Scientist: The target is the type II toxin-antitoxin system HicB family antitoxin from Thermus.

Target sequence: MRVLRFDGSQKRRVYETPMGDGWVQEWPTGRCRAWWEGPGGEREDLGDFPSLEEAYEALEEAFIRRVVEAGLDEEEDDPQSLADPF

Starting binder: GPSKRELLERSKAIVRAFFEALRSPEGFREYRRFLRQSPELRRSLYAFYQALRDFRQAARAGASAGELAARLQAIVERNRAKQEVLERLVAAQ

Here is the predicted structure of the unmutated complex.
């Protein structure tokens, strides 16, 4: 899914996962910006990259790191976790 | 020996397999459960992550195909070690 921006850039959702969504914005110059949008809507800006490939790599690395961190969060469940595992 | 392009593609295949295993909510929830109960799994996943970052940093720095092949082997070994830990956890439940 791509969204054309006023400055000629295109924004697209590259990954859709239970950990949130990975996004890339690409300018006509080839410069890219990547960020991860967590399941609660918070953003993690990954920075700017000279190519789409490097932006994808940043998203992948951030995903793996977020999975590691999810294993460390033992108290994320609400009081109904057994009855509602989501 | 394998080209830099072939080595990069092999690294991408490994990462894609990891993504596909965790794309579903059920797959992710099960993996998270194992991560919470197993410091060994957490350490092995983190070691895998570090090997991937080292490979990519070397590639961006213009490392030789020989160095990239050695670093890809480290990714393969860390992924195997991670899978072995996971298999033990599955067998134990």
């Amino acid at each position: 899914m791509r969204v054309l921006r006023f400055d000629g850039s295109q924004k697209r959702r590259v990954y859709e996962t239970p950990m949130g969504d990975g996004w890339v914005q690409e300018w006509p110059t080839g410069r890219c910006r990547a960020w991860w949008e967590g399941p609660g809507g918070e953003r993690e800006d990954l920075g700017d990259f000279p190519s789409l490939e490097e932006a994808y790599e940043a998203l992948e690395e951030a995903f793996i790191r977020r999975v590691v961190e999810a294993g460390l969060d033992e108290e994320e469940d609400d009081p109904q976790s057994l009855a509602d595992p989501f | 020996g394998p080209s830099k392009r072939e080595l990069l593609e092999r690294s991408k295949a490994i990462v894609r397999a990891f993504f596909e295993a965790l794309r579903s909510p059920e797959g992710f929830r099960e993996y998270r459960r194992f991560l919470r109960q197993s410091p060994e799994l957490r350490r092995s996943l983190y070691a895998f992550y570090q090997a991937l970052r080292d490979f990519r940093q070397a590639a961006r720095a213009g490392a030789s195909a020989g160095e990239l092949a050695a670093r890809l082997q480290a990714i393969v070994e860390r992924n195997r070690a991670k899978q072995e830990v996971l298999e033990r956890l599955v067998a134990a439940q």

All structures and binding outcomes here are computed predictions, not measurements.

What does Y46R do? Binder Tyr46, on helix 3, only grazes target Val68.

Colleague: It is predicted to be advantageous and is carried forward. Arg46 rests against target Val68, probably because its long, flexible stem fits that nonpolar side chain better than a rigid ring does.

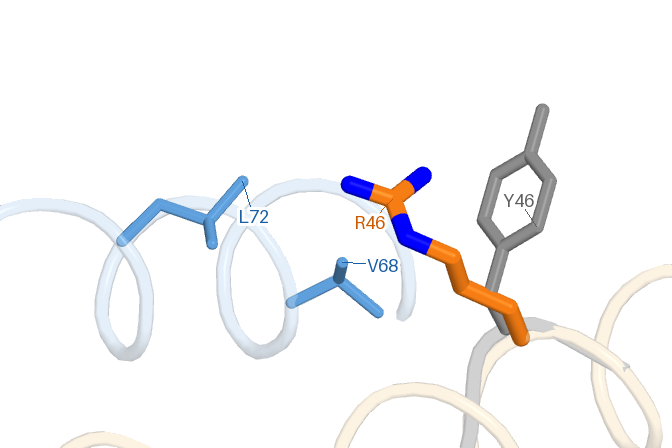
Y46R near target Val68 and Leu72, with the old side chain gray, the new one orange and target residues blue. The close-ups each come from a single predicted structure, whose polar contacts are dashed; a bond that most other predictions lack is treated as absent in the text.

Scientist: On that background, what about R56M? Binder Arg56 lies against target Glu57, hydrogen-bonds to its backbone and forms salt bridges with target Glu60 and Glu61.

Colleague: Predicted binding is greatly reduced. Met56 touches only target Glu61, and the binder shifts, losing some contacts with target Phe63, Val67 and Ala70. Neutral methionine cannot form the salt bridges that likely anchor helix 3.

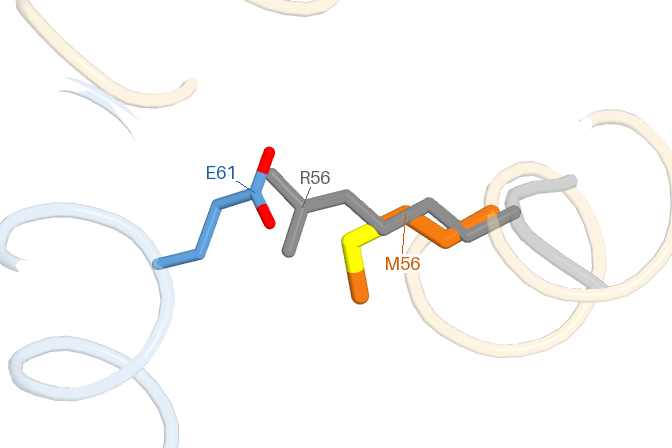
R56M beside target Glu61, with the old binder laid onto the new pose.

Scientist: And F18P/R23L/F28L/Y49R? Binder Phe18 meets target Phe63, Ile64 and Val67, while binder Arg23 skims target Glu16 through Pro18. Binder Phe28 meets target Pro18, Met19 and Ala70, and binder Tyr49 meets target Glu61 and Ile64.

Colleague: This is expected to be a much weaker binder. No reliable bound arrangement emerges. Proline may disrupt helix 1, and losing aromatic rings may spoil packing, but the effects cannot be separated.

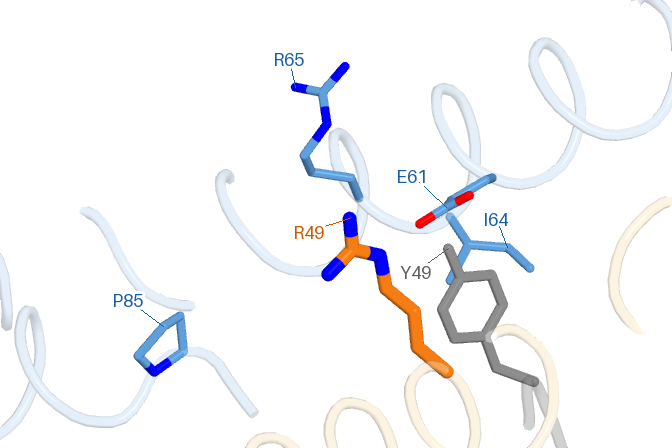
Y49R with target Glu61, Ile64, Arg65 and Pro85.

Scientist: How does F19Y/R32F/L45Y/Y49L fare? Binder Phe19 touches target Tyr15, Thr17 and Phe63. Binder Arg32 and Leu45 meet target Ala70 and Val68, respectively, and binder Tyr49 meets target Glu61 and Ile64.

Colleague: It is predicted to be very damaging. Binder Tyr19 adds a hydrogen bond to the backbone of target Glu16, Tyr45 moves to target Val67, and Leu35 loses target Gly71. All the edited residues still touch the target, so contacts explain little of the loss.

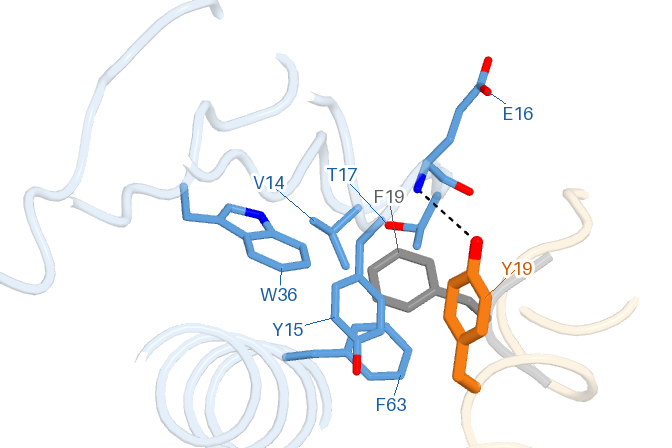
F19Y with target Tyr15, Glu16, Thr17 and Phe63.

Scientist: Starting from those same residues and contacts, what about F19V/R32W/L45F/Y49E?

Colleague: Predicted binding is sharply reduced, and the binder cannot be placed with confidence. Binder Glu49 might repel target Glu61, though any of the edits could contribute.

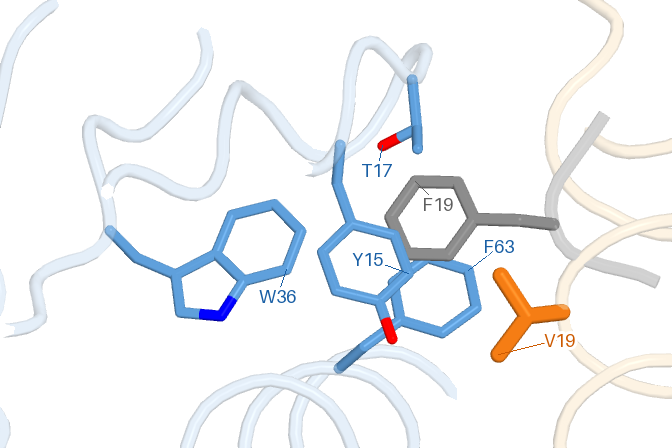
F19V with target Tyr15, Thr17, Trp36 and Phe63.

Scientist: Binder Arg36, on helix 2, lies against target Gly71. What happens with R36K?

Colleague: It is predicted to be tolerated, but offers no clear gain and is not kept. Lys36 still meets target Gly71, suggesting that either long, positive side chain serves here.

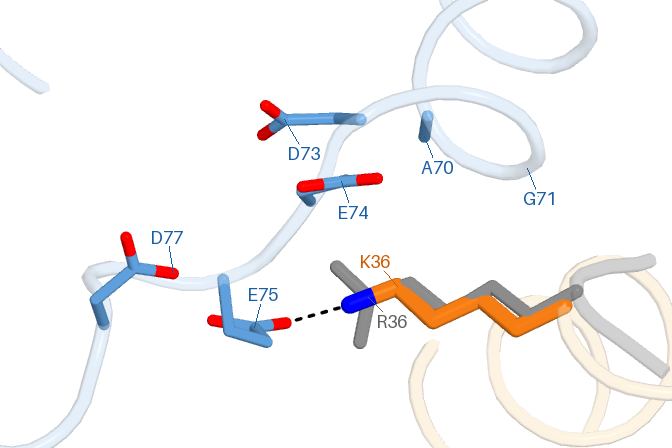
R36K with target Gly71, Asp73 and Glu74.

Scientist: Next door, binder Leu35 touches target Val67 and Gly71. What does L35F do?

Colleague: Predicted binding is reduced. Phe35 keeps target Gly71 but loses Val67. The binder shifts, gaining salt bridges from helix 1 while helix 2 gives up further contacts with target Val67 and Ala70. The ring is probably too bulky for this spot.

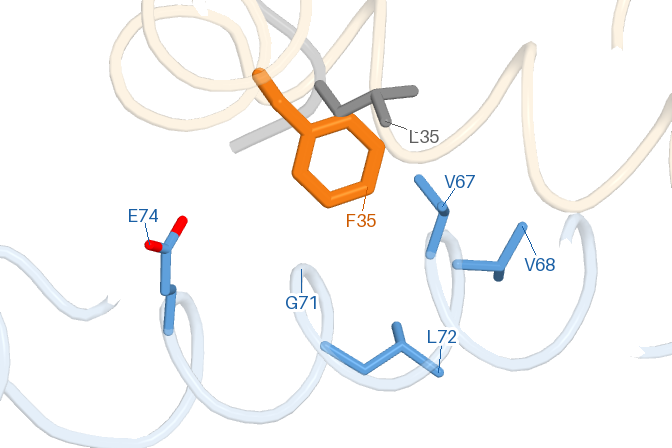
L35F with target Val67, Val68 and Gly71.

Scientist: And L35Y, replacing that same leucine against target Val67 and Gly71?

Colleague: That is expected to be a far weaker binder. Tyr35 hydrogen-bonds to the backbone of target Val68 but loses Val67, and binder Arg32 and Arg36 lose target Ala70 and Gly71. The hydrogen bond apparently cannot make up for leucine's fit.

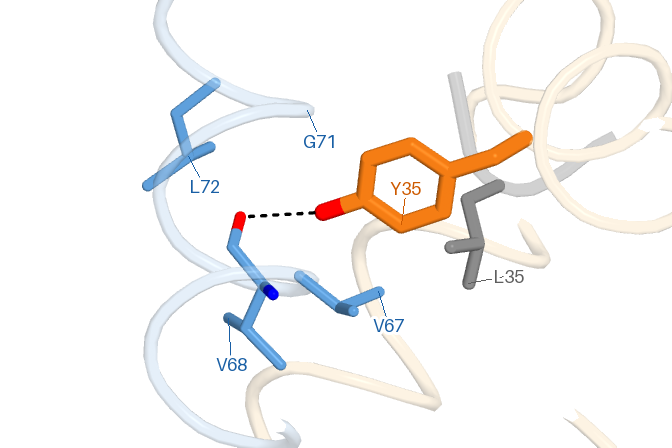
L35Y with target Val67, Val68, Gly71 and Leu72.

Scientist: What about K12R/F19R/I75V/K82R? Binder Lys12 forms a salt bridge with target Glu53, and binder Phe19 touches target Tyr15, Thr17 and Phe63. Binder Ile75 and Lys82, on helix 4, make no lasting target contact.

Colleague: Predicted binding is improved, and these edits join Y46R in the best design so far. Binder Arg12 lies against target Tyr56 and pairs with Glu60, while binder Arg19 retains target Tyr15 and Phe63. Binder Val15 gains target Ile64, and Leu45 gains target Val67. The helix 4 positions still make no steady contact. Arginine may suit this patch because it can both lie against rings and pair with acids, though no edit is isolated.

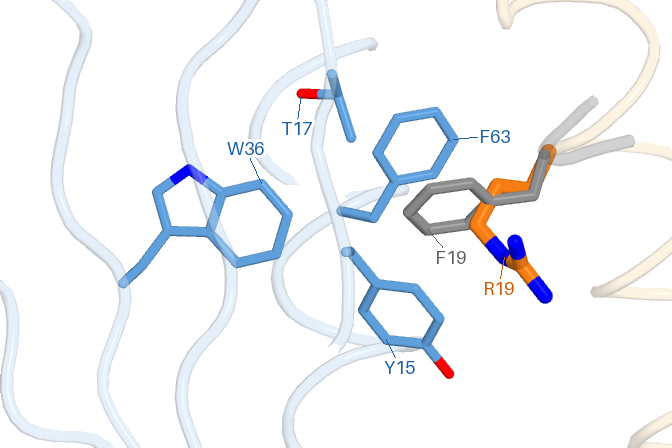
F19R with target Tyr15, Thr17, Trp36 and Phe63.

Scientist: From there, what does R5Y/L8F/R36V/Y49W do? Binder Arg5 has no steady partner, Leu8 brushes target Glu57, and Arg36 now hydrogen-bonds to the backbone of target Glu74. Binder Tyr49 meets target Glu61, Ile64, Arg65 and Phe86.

Colleague: The combination is predicted to be highly damaging. Binder Val36 touches target Gly71 but loses the hydrogen bond. Binder Trp49 gains target Val68 while losing Glu61 and Phe86. Either change might contribute.

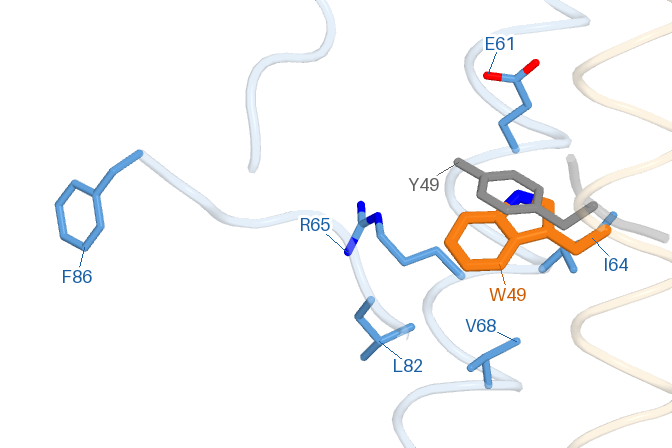
Y49W with target Glu61, Ile64, Arg65, Val68 and Phe86.

Scientist: Binder Val15, on helix 1, sits against target Glu60 and Ile64. How does V15R fare?

Colleague: Predicted binding is greatly reduced. Arg15 forms a salt bridge with target Glu57 but loses Ile64, and helix 2 loses contacts with target Val67 and Ala70. Compact, nonpolar packing seems more valuable here than an extra charge pair.

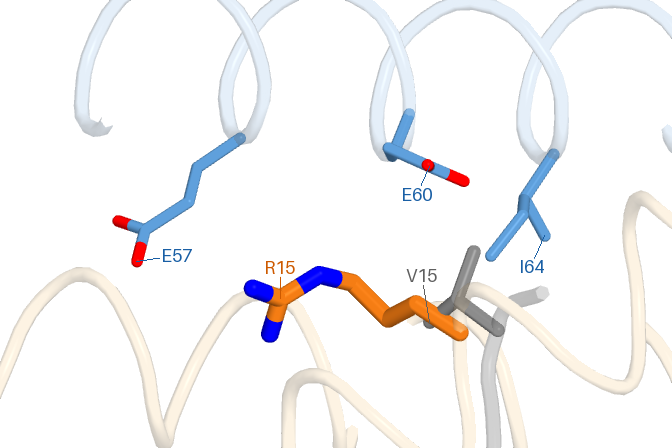
V15R with target Glu57, Glu60 and Ile64.

Scientist: And R5E/R19M/R23D/R56K? Binder Arg5 has no steady partner, Arg19 meets target Tyr15 and Phe63, and Arg23 grazes target Pro18. Binder Arg56 engages target Glu57, Glu60 and Glu61.

Colleague: This is expected to be a much weaker binder. Binder Met19 keeps the aromatic partners, but Lys56 retains only the hydrogen bond to the backbone of target Glu57. The lost salt bridges are a plausible cause, as is adding negative charge against an acidic target.

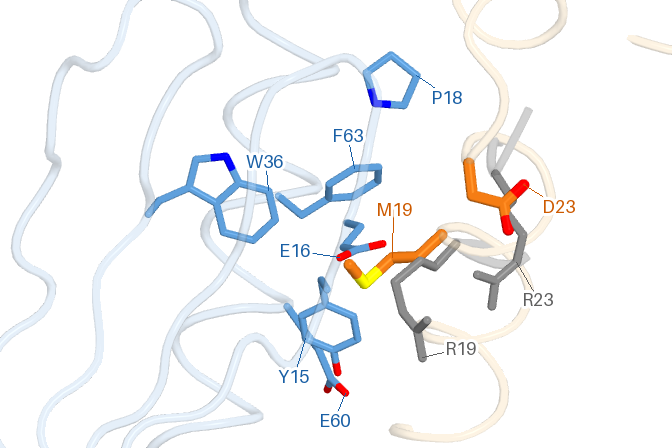
R19M/R23D with target Tyr15, Glu16, Pro18, Glu60 and Phe63.

Scientist: What about V15H, where the binder's valine meets target Glu60 and Ile64?

Colleague: It is predicted to be severely damaging, with no dependable placement of the binder. Like arginine, histidine is larger and more polar than valine, and probably fits this space poorly.

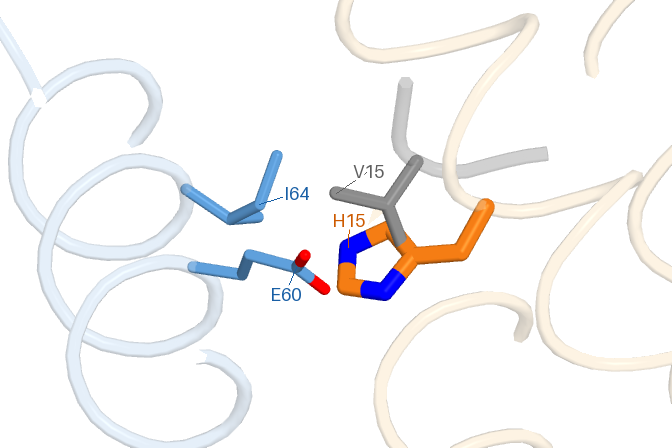
V15H with target Glu60 and Ile64.

Scientist: Binder Arg42, on helix 3, only brushes target Gly71 and Leu72. What does R42Q change?

Colleague: Predicted binding is essentially unchanged, so Arg42 stays. Gln42 hydrogen-bonds to the backbone of target Val68, perhaps gaining no more than it gives up in bonds to water.

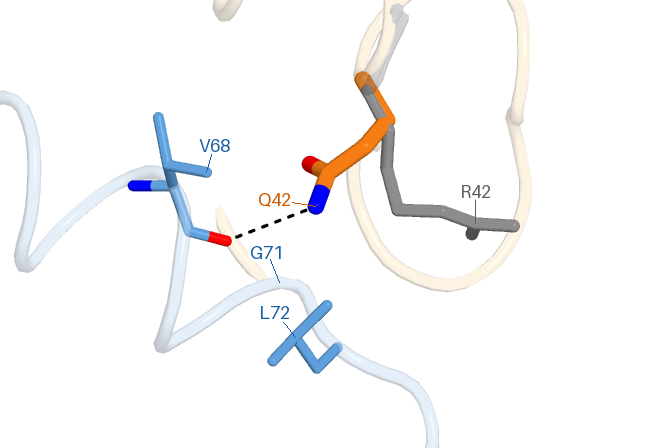
R42Q with target Val68, Gly71 and Leu72.

Scientist: How about R12K/R19Y/R36H/Y49M? Binder Arg12 engages target Tyr56 and Glu60, Arg19 meets target Tyr15 and Phe63, and Arg36 bonds to target Glu74. Binder Tyr49 touches target Glu61, Ile64, Arg65 and Phe86.

Colleague: Predicted binding is reduced. Binder Tyr19 and His36 make new hydrogen bonds to the target backbone, but Lys12 returns to target Glu53. Binder Met49 keeps only target Ile64, which binder Val15 and Phe18 both lose. The lost packing may outweigh the polar gains.

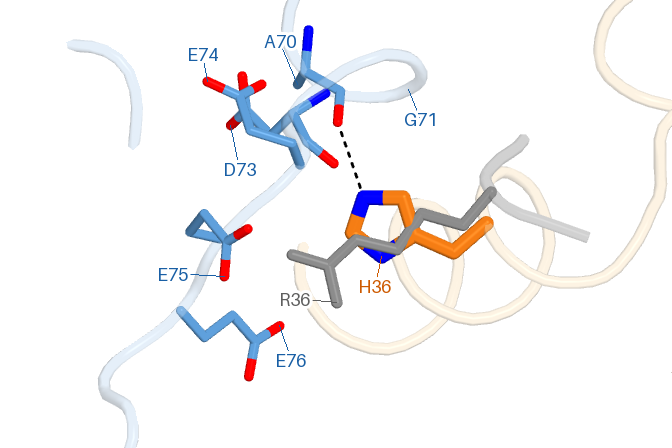
R36H with target Ala70, Gly71, Asp73 and Glu74.

Scientist: What happens with R5Q/R12V/R46K/F48K? Binder Arg5 lacks a steady contact, Arg12 engages target Tyr56 and Glu60, Arg46 rests on target Val68, and Phe48 skims target Ile64.

Colleague: The edits are predicted to be very damaging, and the bound arrangement is uncertain. Binder Val12 cannot form a salt bridge, and Lys48 may put charge into nonpolar surroundings, but neither cause is established.

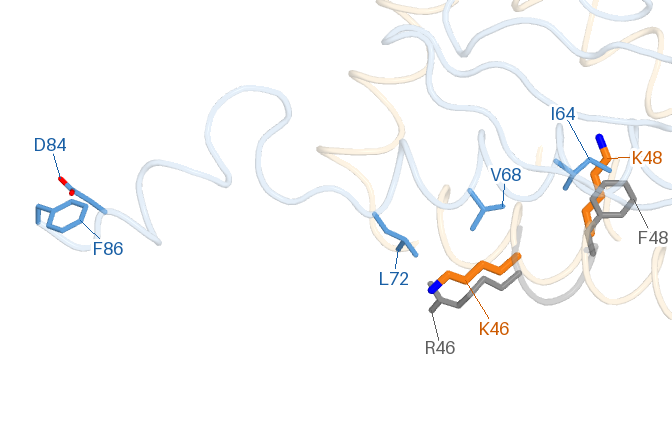
R46K/F48K with target Ile64, Val68, Leu72 and Phe86.

Scientist: And L35F/R36S/R53S/R60K? Binder Leu35 meets target Val67 and Gly71, and Arg36 bonds to target Glu74. Binder Arg53 grazes target Glu61 and Phe86, and Arg60 pairs with target Glu57.

Colleague: This is expected to be a far weaker binder, and no convincing complex emerges. L35F alone reduces predicted binding in an earlier design, and removing arginines near target acids may compound that.

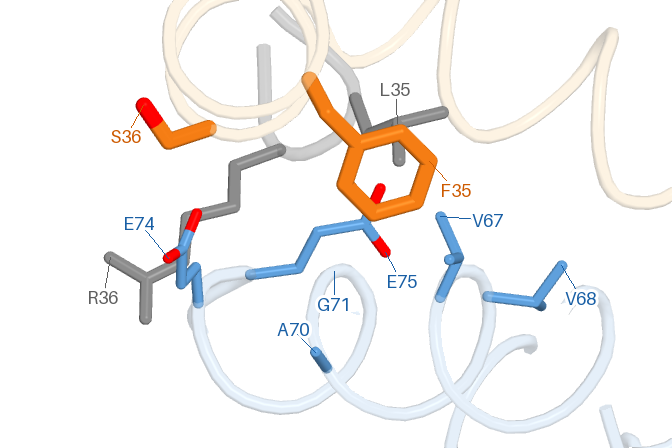
L35F/R36S with target Val67, Gly71 and Glu74.

Scientist: Which design is best overall?

Colleague: The one carrying K12R/F19R/Y46R/I75V/K82R. It is expected to be a much stronger binder than the start, and its interface is predicted with confidence.

Final binder: GPSKRELLERSRAIVRAFREALRSPEGFREYRRFLRQSPELRRSLRAFYQALRDFRQAARAGASAGELAARLQAVVERNRARQEVLERLVAAQ

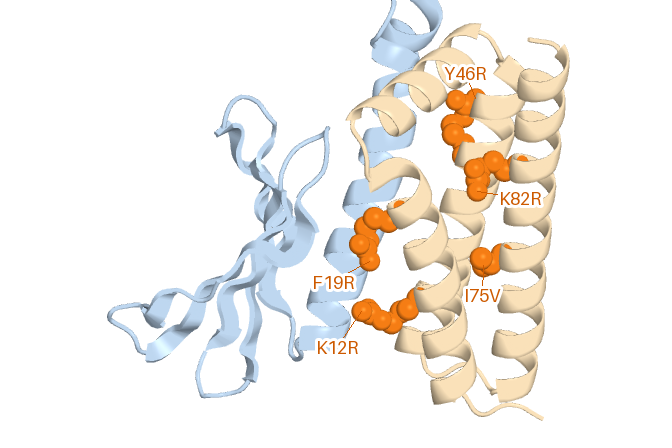
The final complex, with the target pale blue, the binder pale orange and side chains that differ from the start as orange spheres.

Scientist: What does this target want from a binder?

Colleague: The predictions favor close nonpolar packing along the target helix bearing Phe63, Ile64, Val67 and Val68. On the binder, that means compact Val15, aliphatic Leu35 and the long stem of Arg46. Binder Phe18, Leu22, Phe28, Tyr31, Leu45 and Tyr49 complete the aromatic and aliphatic surface, though none is edited alone.

Around that core, they favor arginine. Binder Arg12, Arg56 and Arg60 pair with the target's acidic patch of Glu57, Glu60 and Glu61, with the clearest evidence for Arg56. Binder Arg19 lies against target Tyr15 and Phe63, and at the edge, binder positions 36 and 42 tolerate lysine and glutamine, respectively.

They disfavor larger polar residues at binder position 15, aromatic rings at 35 and losing the salt bridges at 56. Every design replacing Tyr49 also has reduced predicted binding, though always alongside other edits. Overall, the predictions favor preserving the core's fit over adding a hydrogen bond or salt bridge at its expense.